# Substitutions in a minibinder against precorrin-2 dehydrogenase

The binder covered a lysine-rich surface of Anaeromicrobium precorrin-2 dehydrogenase, made up largely of helices and the loops beside them.

Target sequence: MDKYYPIMVNIQNKRCIVIGGGKVALRKTKTLLKYGAKVTLVSPEIDEEIKKLFHKNKIEIIKRNYEYGDLEGATLAYIATDNEQVNELVLKESNSKNILVNCAKNPEDSDFIIPSSIKKGPLSISISTEGKSPMLAKKIKEDLELIFKDEYETFIEELGKIRKMAIDNIDDIKVRRELFKELVYGSLLDDFMDNDIDDLEDEMRRIYMKYKMGSNTKTHRKR

Starting 64-residue minibinder: GEVKLLEILDENEITNSLVVLVEYKGKEYEVAYEFDDDGDPELISNPYLEAVLDEIVEKTEERQ

Here is the predicted structure of the unmutated complex.
């Protein structure tokens, strides 16, 4: 039975708690901020780089030991300290309040893990072998990065714009389907990846107009 | 510390990533890691040993 259910969690403007003040806590804090979380860090000792984030008004800091109740209102919590007494107390509060926790020292105590991933704008690919072969996981990530390059971010963003325009302006679902098939399965993506497209937006609009105008020049469904 | 580097199993200089074999608390672990854009180490698809990843990196760099 698989242990980890894959999900994408929206933490934008959500309270996330980091217990600890060292390098592990710093890395977790940076990641949470990248995804727009409201981070509160709790620790008696605070790394200098974490202090810089506080002074830039990026995070809140509670400079003391963790106390039961500190997780109140949290969406996620990270236990980024090796103090076992703190870990036990945090786990008690998280279980009592149904707050998802990740424990850096003891993954067995974690409700969730963070997989390795490739992210190109809205495209996200997560990679896990559940620890059975880190070398194979590394190889797979390397192989995928050769396929899914940074140009995918631009392509997907422009594809989304054309999709919205087609939904708004082309009523015939079959025409929209053929348009989307050409945009995705035609040569456009490969040509863009090879730097053979000067203006991706213009080329997608040209393809869009082919289907919109082609629909208008054929006999309408009922006339 | 508690980490002993046993061997560097694989390196990719283009991706700046490594696979190492370490001993920690009497057990052997294969660990893959890389560096993010800020130069911070990050595990590749392995939930174990994150708490000691900085020591793993330090020991590996000393070997090199």
């Amino acid at each position: 039975m698989d242990k980890y259910y894959p999900i994408m969690v929206n933490i934008q403007n959500k309270r996330c708690i980091v217990i600890g003040g060292g390098k592990v806590a710093l890395r977790k804090t940076k990641t949470l901020l990248k995804y727009g979380a409201k981070v509160t860090l709790v620790s008696p000792e605070i790394d200098e780089e974490i202090k810089k984030l506080f002074h830039k008004n990026k995070i809140e800091i509670i400079k003391r030991n963790y106390e039961y109740g500190d997780l109140e209102g949290a969406t996620l919590a990270y236990i980024a300290t090796d103090n076992e007494q703190v870990n036990e107390l945090v786990l008690k509060e998280s279980n009592s309040k149904n707050i998802l926790v990740n424990c850096a020292k003891n993954p067995e105590d974690s409700d969730f893990i963070i997989p390795s991933s490739i992210k190109k704008g809205p495209l996200s690919i997560s990679i896990s072998t559940e620890g059975k072969s880190p070398m194979l996981a590394k190889k797979i990530k390397e192989d995928l990065e050769l396929i899914f390059k940074d140009e995918y971010e631009t392509f997907i963003e422009e594809l989304g714009k054309i999709r919205k325009m087609a939904i708004d302006n082309i009523d015939d679902i079959k025409v929209r389907r053929e348009l989307f098939k050409e945009l995705v399965y035609g040569s456009l993506l490969d040509d863009f990846m090879d730097n053979d497209i000067d203006d991706l937006e213009d080329e997608m609009r040209r393809i869009y107009m082919k289907y919109k105008m082609g629909s208008n020049t054929k006999t309408h469904r009922k006339r | 510390g508690e980490v002993k580097l046993l061997e560097i199993l694989d390196e990719n200089e283009i991706t700046n990533s490594l696979v190492v074999l370490v001993e920690y608390k009497g057990k052997e672990y294969e660990v893959a890691y890389e560096f993010d854009d800020d130069g911070d180490p990050e595990l590749i698809s392995n939930p174990y040993l994150e708490a000691v990843l900085d020591e793993i990196v330090e020991k590996t760099e000393e070997r090199q």

All structures and binding changes described here were computed predictions, not measurements.

At the start, acidic binder side chains paired with target R27, K28 and K30 on one helix and target K138 and K141 on another, while a binder loop met the backbone of target I127 to T129. Below, residues belong to the binder unless marked as the target's. Each variant was made from the current lead, initially the starting design.

## 1. D10->E and S45->A

The variant with D10->E and S45->A was predicted to bind about as well as the starting design. The longer E10 kept the salt bridge to target K138 but lay near the like-charged target E142. Alanine gave up the hydrogen bonds from loop residue S45 to the backbone of target I127, S128 and T129, suggesting that they contributed little. Neither substitution was kept.

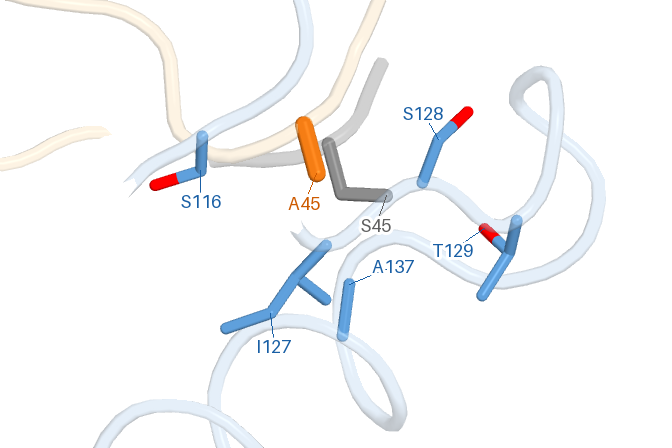
S45->A, with the old side chain gray, the new one orange, and target S116, I127, S128, T129 and A137 blue. In every panel, a dashed line is a polar contact in that particular model; some don't hold up in repeat predictions, and the text doesn't count them.

## 2. S45->D

The predicted binding call for S45->D was a gain. Aspartate hydrogen-bonded to target T129 and the backbone of target T129 and G131, and rested against target P134 and A137. A carboxylate accepts hydrogen bonds more strongly than a hydroxyl, which probably suited this target loop. The variant became the current lead.

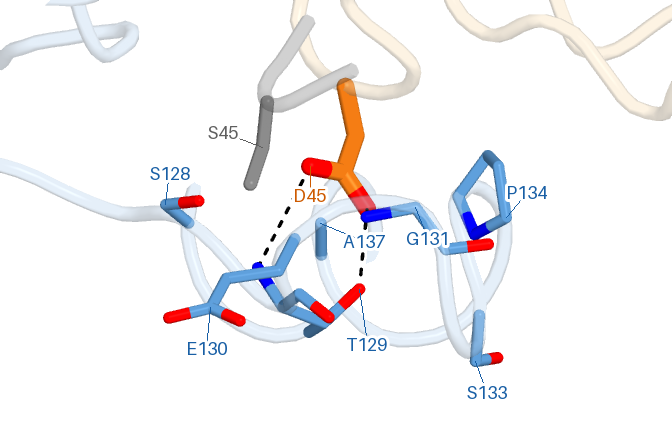
S45->D beside target S128 to G131, P134 and A137.

## 3. E30->M and L53->Y

Computed affinity after E30->M and L53->Y stood far below that of the current lead. Strand residue E30 had lain against target P134 and hydrogen-bonded to the backbone of target M135, while helix residue L53 had only grazed target R27. The variant could not be placed reliably on the target, leaving its contacts unknown, and it was dropped.

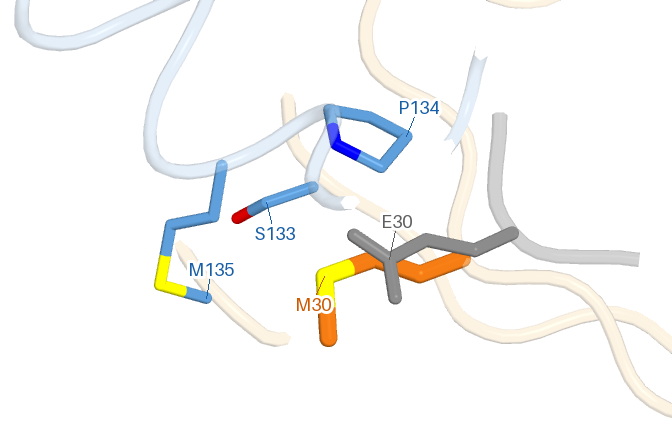
E30->M with target S133, P134 and M135.

## 4. V19->T and D40->V

The variant with V19->T and D40->V looked, as modelled, like a worse binder than the current lead. Threonine kept the packing of V19 against target M135 but not target K138, which A32 now touched. V40 still met target R27 but lost the salt bridge to target K30. Either strand substitution could have been responsible, and both were discarded.

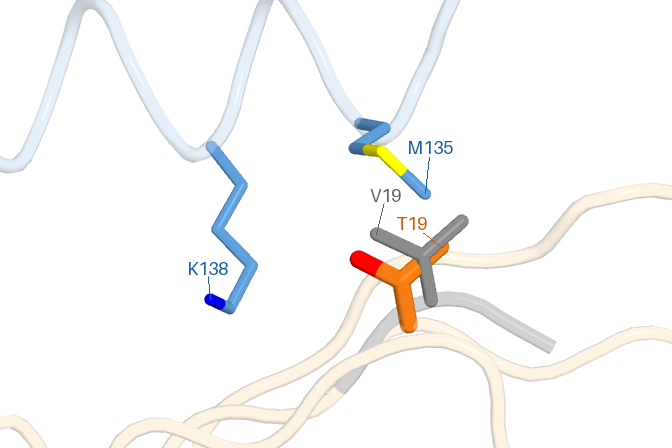
V19->T with target M135 and K138.

## 5. L53->N

L53->N gave a large loss in predicted affinity. No dependable model of the complex emerged, and leucine's marginal contact with target R27 did not explain why. A nonpolar side chain here may have supported the binder's own fold. L53 stayed.

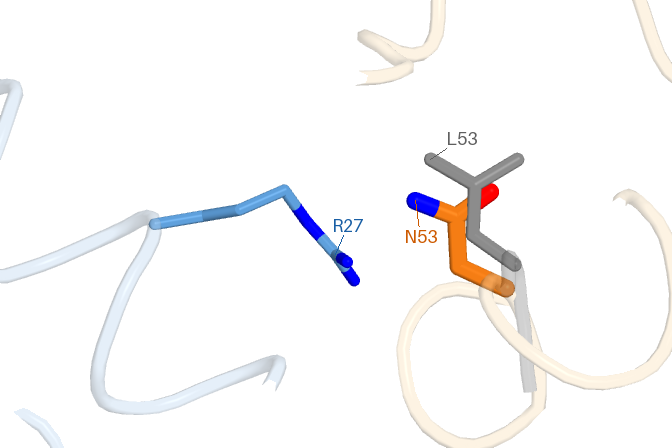
L53->N near target R27.

## 6. S17->N and A51->H

With S17->N and A51->H, the binder was expected to be about as effective as the current lead. Like serine, asparagine lay against target K138 and hydrogen-bonded to target E142. In the loop, H51 touched target K105 where alanine had touched target A104. These apparently even exchanges were not carried forward.

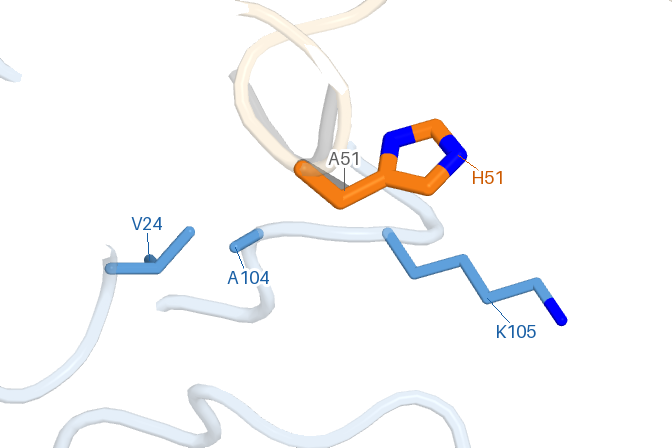
A51->H with target V24, A104 and K105.

## 7. T15->E and L18->M

For T15->E and L18->M, the computed binding call was essentially no change. Before and after, position 15 only brushed target E142 and position 18 only brushed target K138, which probably left little to gain or lose. The current lead stood.

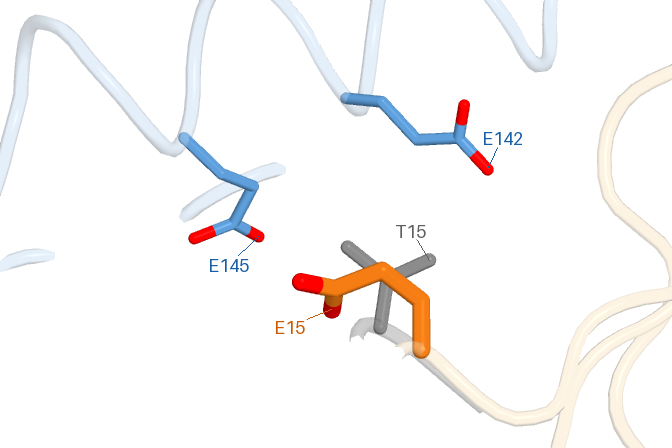
T15->E near target E142 and E145.

## 8. E34->K and D45->Y

Predicted affinity after E34->K and D45->Y fell far below that of the current lead. The variant's placement was uncertain, so any explanation was tentative. Lysine reversed the charge that had paired with target K141, and tyrosine put a bulky ring where aspartate had bonded to target T129 and G131. Neither was retained.

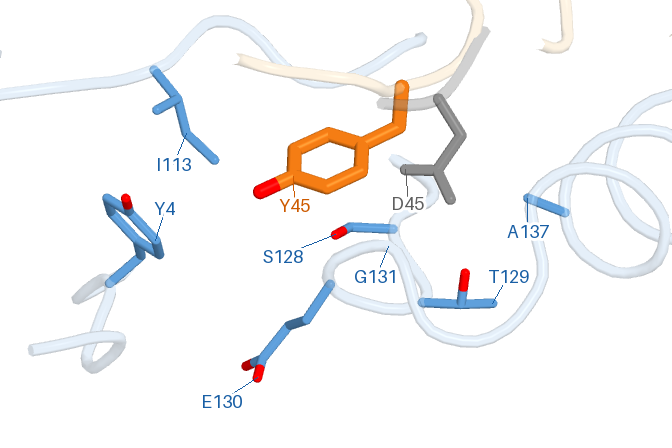
D45->Y among target Y4, I113, S128 to G131 and A137.

## 9. E34->Y and D45->A

In the prediction, the variant with E34->Y and D45->A looked like a much worse binder than the current lead. Y34 lay against target K141 without the salt bridge, and A45 touched target I127 but lacked aspartate's hydrogen bonds. New packing by T15 and I44 apparently could not make up for these polar losses, whose separate costs were unresolved. The variant was set aside.

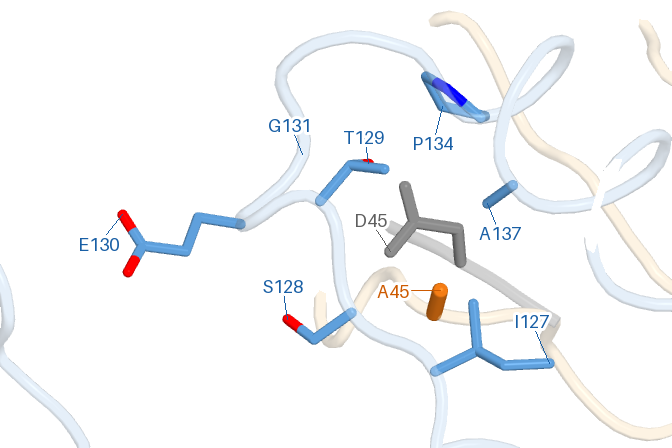
D45->A beside target I127 to G131, P134 and A137.

## 10. N46->Y

N46->Y brought a gain in predicted affinity. Asparagine had rested on target G131, whereas tyrosine spread across target Y4, P107, I113 and E130 and hydrogen-bonded to target Y4. Its ring and hydroxyl seemed to suit this partly nonpolar patch, outweighing the contact that Y48 lost with target P107. This variant became the current lead.

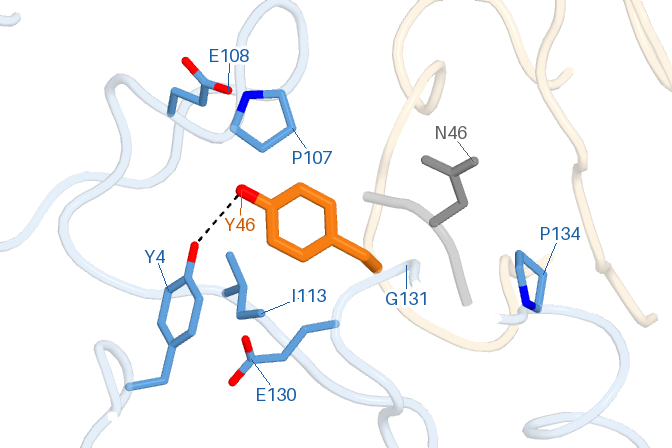
N46->Y among target Y4, P107, I113, E130 and G131.

## 11. S17->R and A51->M

Adding S17->R and A51->M produced a stronger predicted binder than the current lead. Where serine had hydrogen-bonded to target E142, arginine formed salt bridges with target E142 and E145, despite lying near the positive target K141. Alanine had met target K105, and the long, flexible methionine also reached target V24, A80, T81, D82 and A104. Either or both could have helped, and both entered the current lead.

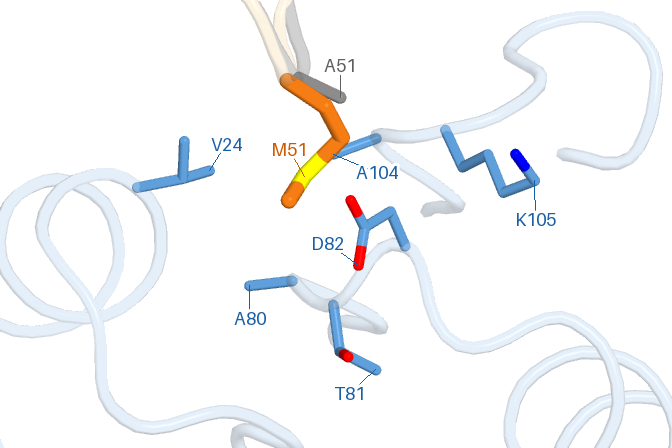
A51->M among target V24, A80, T81, D82, A104 and K105.

## 12. R17->L

The modelled binding call for R17->L was a loss. Leucine preserved the packing against target K138, K141 and E142 but not the salt bridges to target E142 and E145, suggesting that arginine's charge mattered beyond its bulk. R17 was kept.

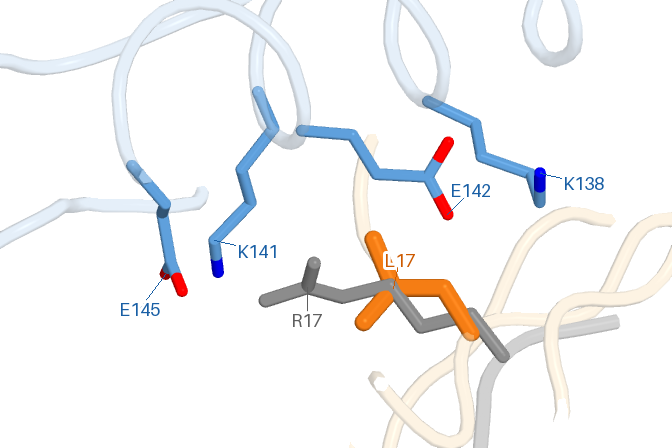
R17->L with target K138, K141, E142 and E145.

## 13. D10->H and E34->Q

Expected affinity after D10->H and E34->Q stood below that of the current lead. The respective salt bridges to target K138 and K141 became hydrogen bonds. Charge pairing thus appeared valuable at one or both sites, and a new hydrogen bond from Y46 to target E108 did not compensate. Both acids stayed.

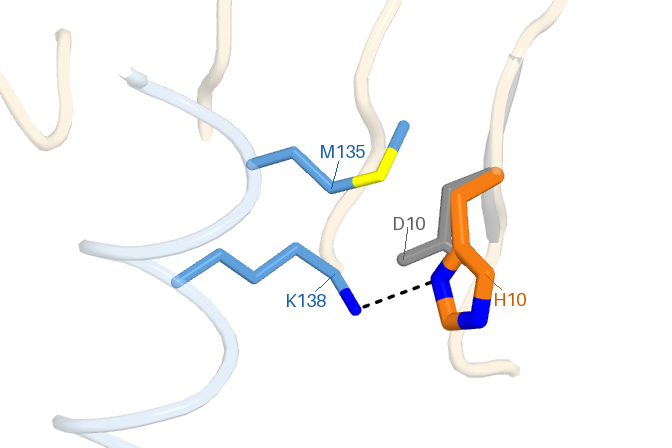
D10->H with target M135 and K138.

## 14. E50->L and L53->I

As computed, the variant with E50->L and L53->I looked neither better nor worse than the current lead. L50 traded a salt bridge with target K28 for packing against target V24, while D40 gained a salt bridge to target R27, perhaps balancing the exchange. I53, aliphatic like leucine, still scarcely reached target R27. The pair was not adopted.

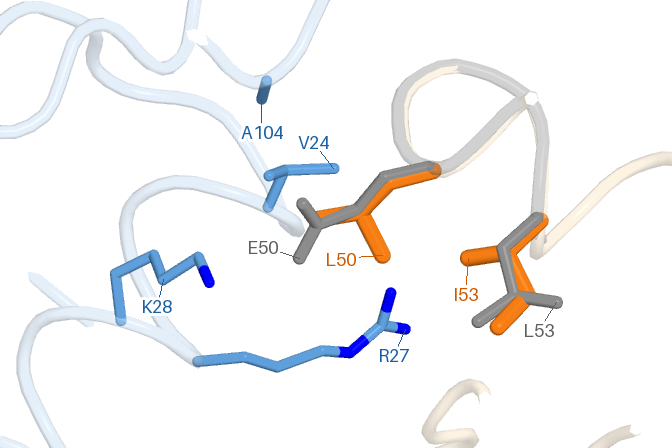
E50->L and L53->I with target V24, R27, K28 and A104.

## 15. D38->T and P47->I

D38->T with P47->I led to a large loss in predicted affinity. D38 had paired with target K30, and P47 had sat against target P107 and I113. No trustworthy arrangement was found for the variant, but losing the charge or proline's restraint on its loop could have contributed. The current lead was unchanged.

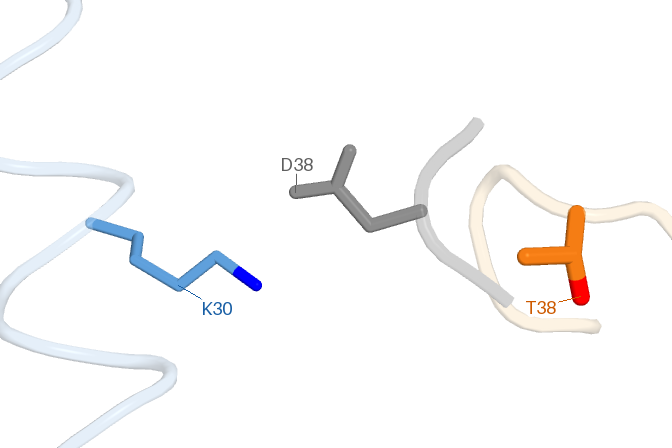
D38->T near target K30, with the variant laid onto the earlier design's pose.

## The final design

The best design came from variant 11 and carried S17->R, S45->D, N46->Y and A51->M. It was predicted to bind far better than the start, with a confidently modelled interface.

Final sequence: GEVKLLEILDENEITNRLVVLVEYKGKEYEVAYEFDDDGDPELIDYPYLEMVLDEIVEKTEERQ

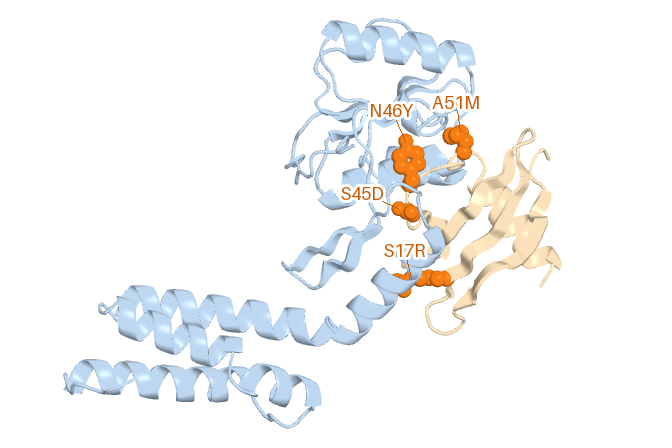
The whole final complex, with the target pale blue, the binder pale orange and side chains that differ from the start as orange spheres.

## What the predictions favored

In the binder's loop, the predictions favored aspartate at 45 to hydrogen-bond with the backbone of target T129 to G131, and tyrosine at 46 to cover target Y4, P107 and I113. Methionine at 51 added broad packing, although it was never tested alone.

Along the strands, they favored complementary charges: arginine at 17 facing target E142 and E145, and acids at 10 and 34 facing target K138 and K141. Acids at 38 and 40, beside target K30, also seemed worth keeping, though the evidence for all four acids came from paired substitutions.

Changes to avoid included leucine at 17, replacing E34 and D45 together, and asparagine at 53, where an aliphatic side chain appeared to be needed despite little target contact. E30 and P47 were safest left alone, since each was replaced only in a pair that fared far worse.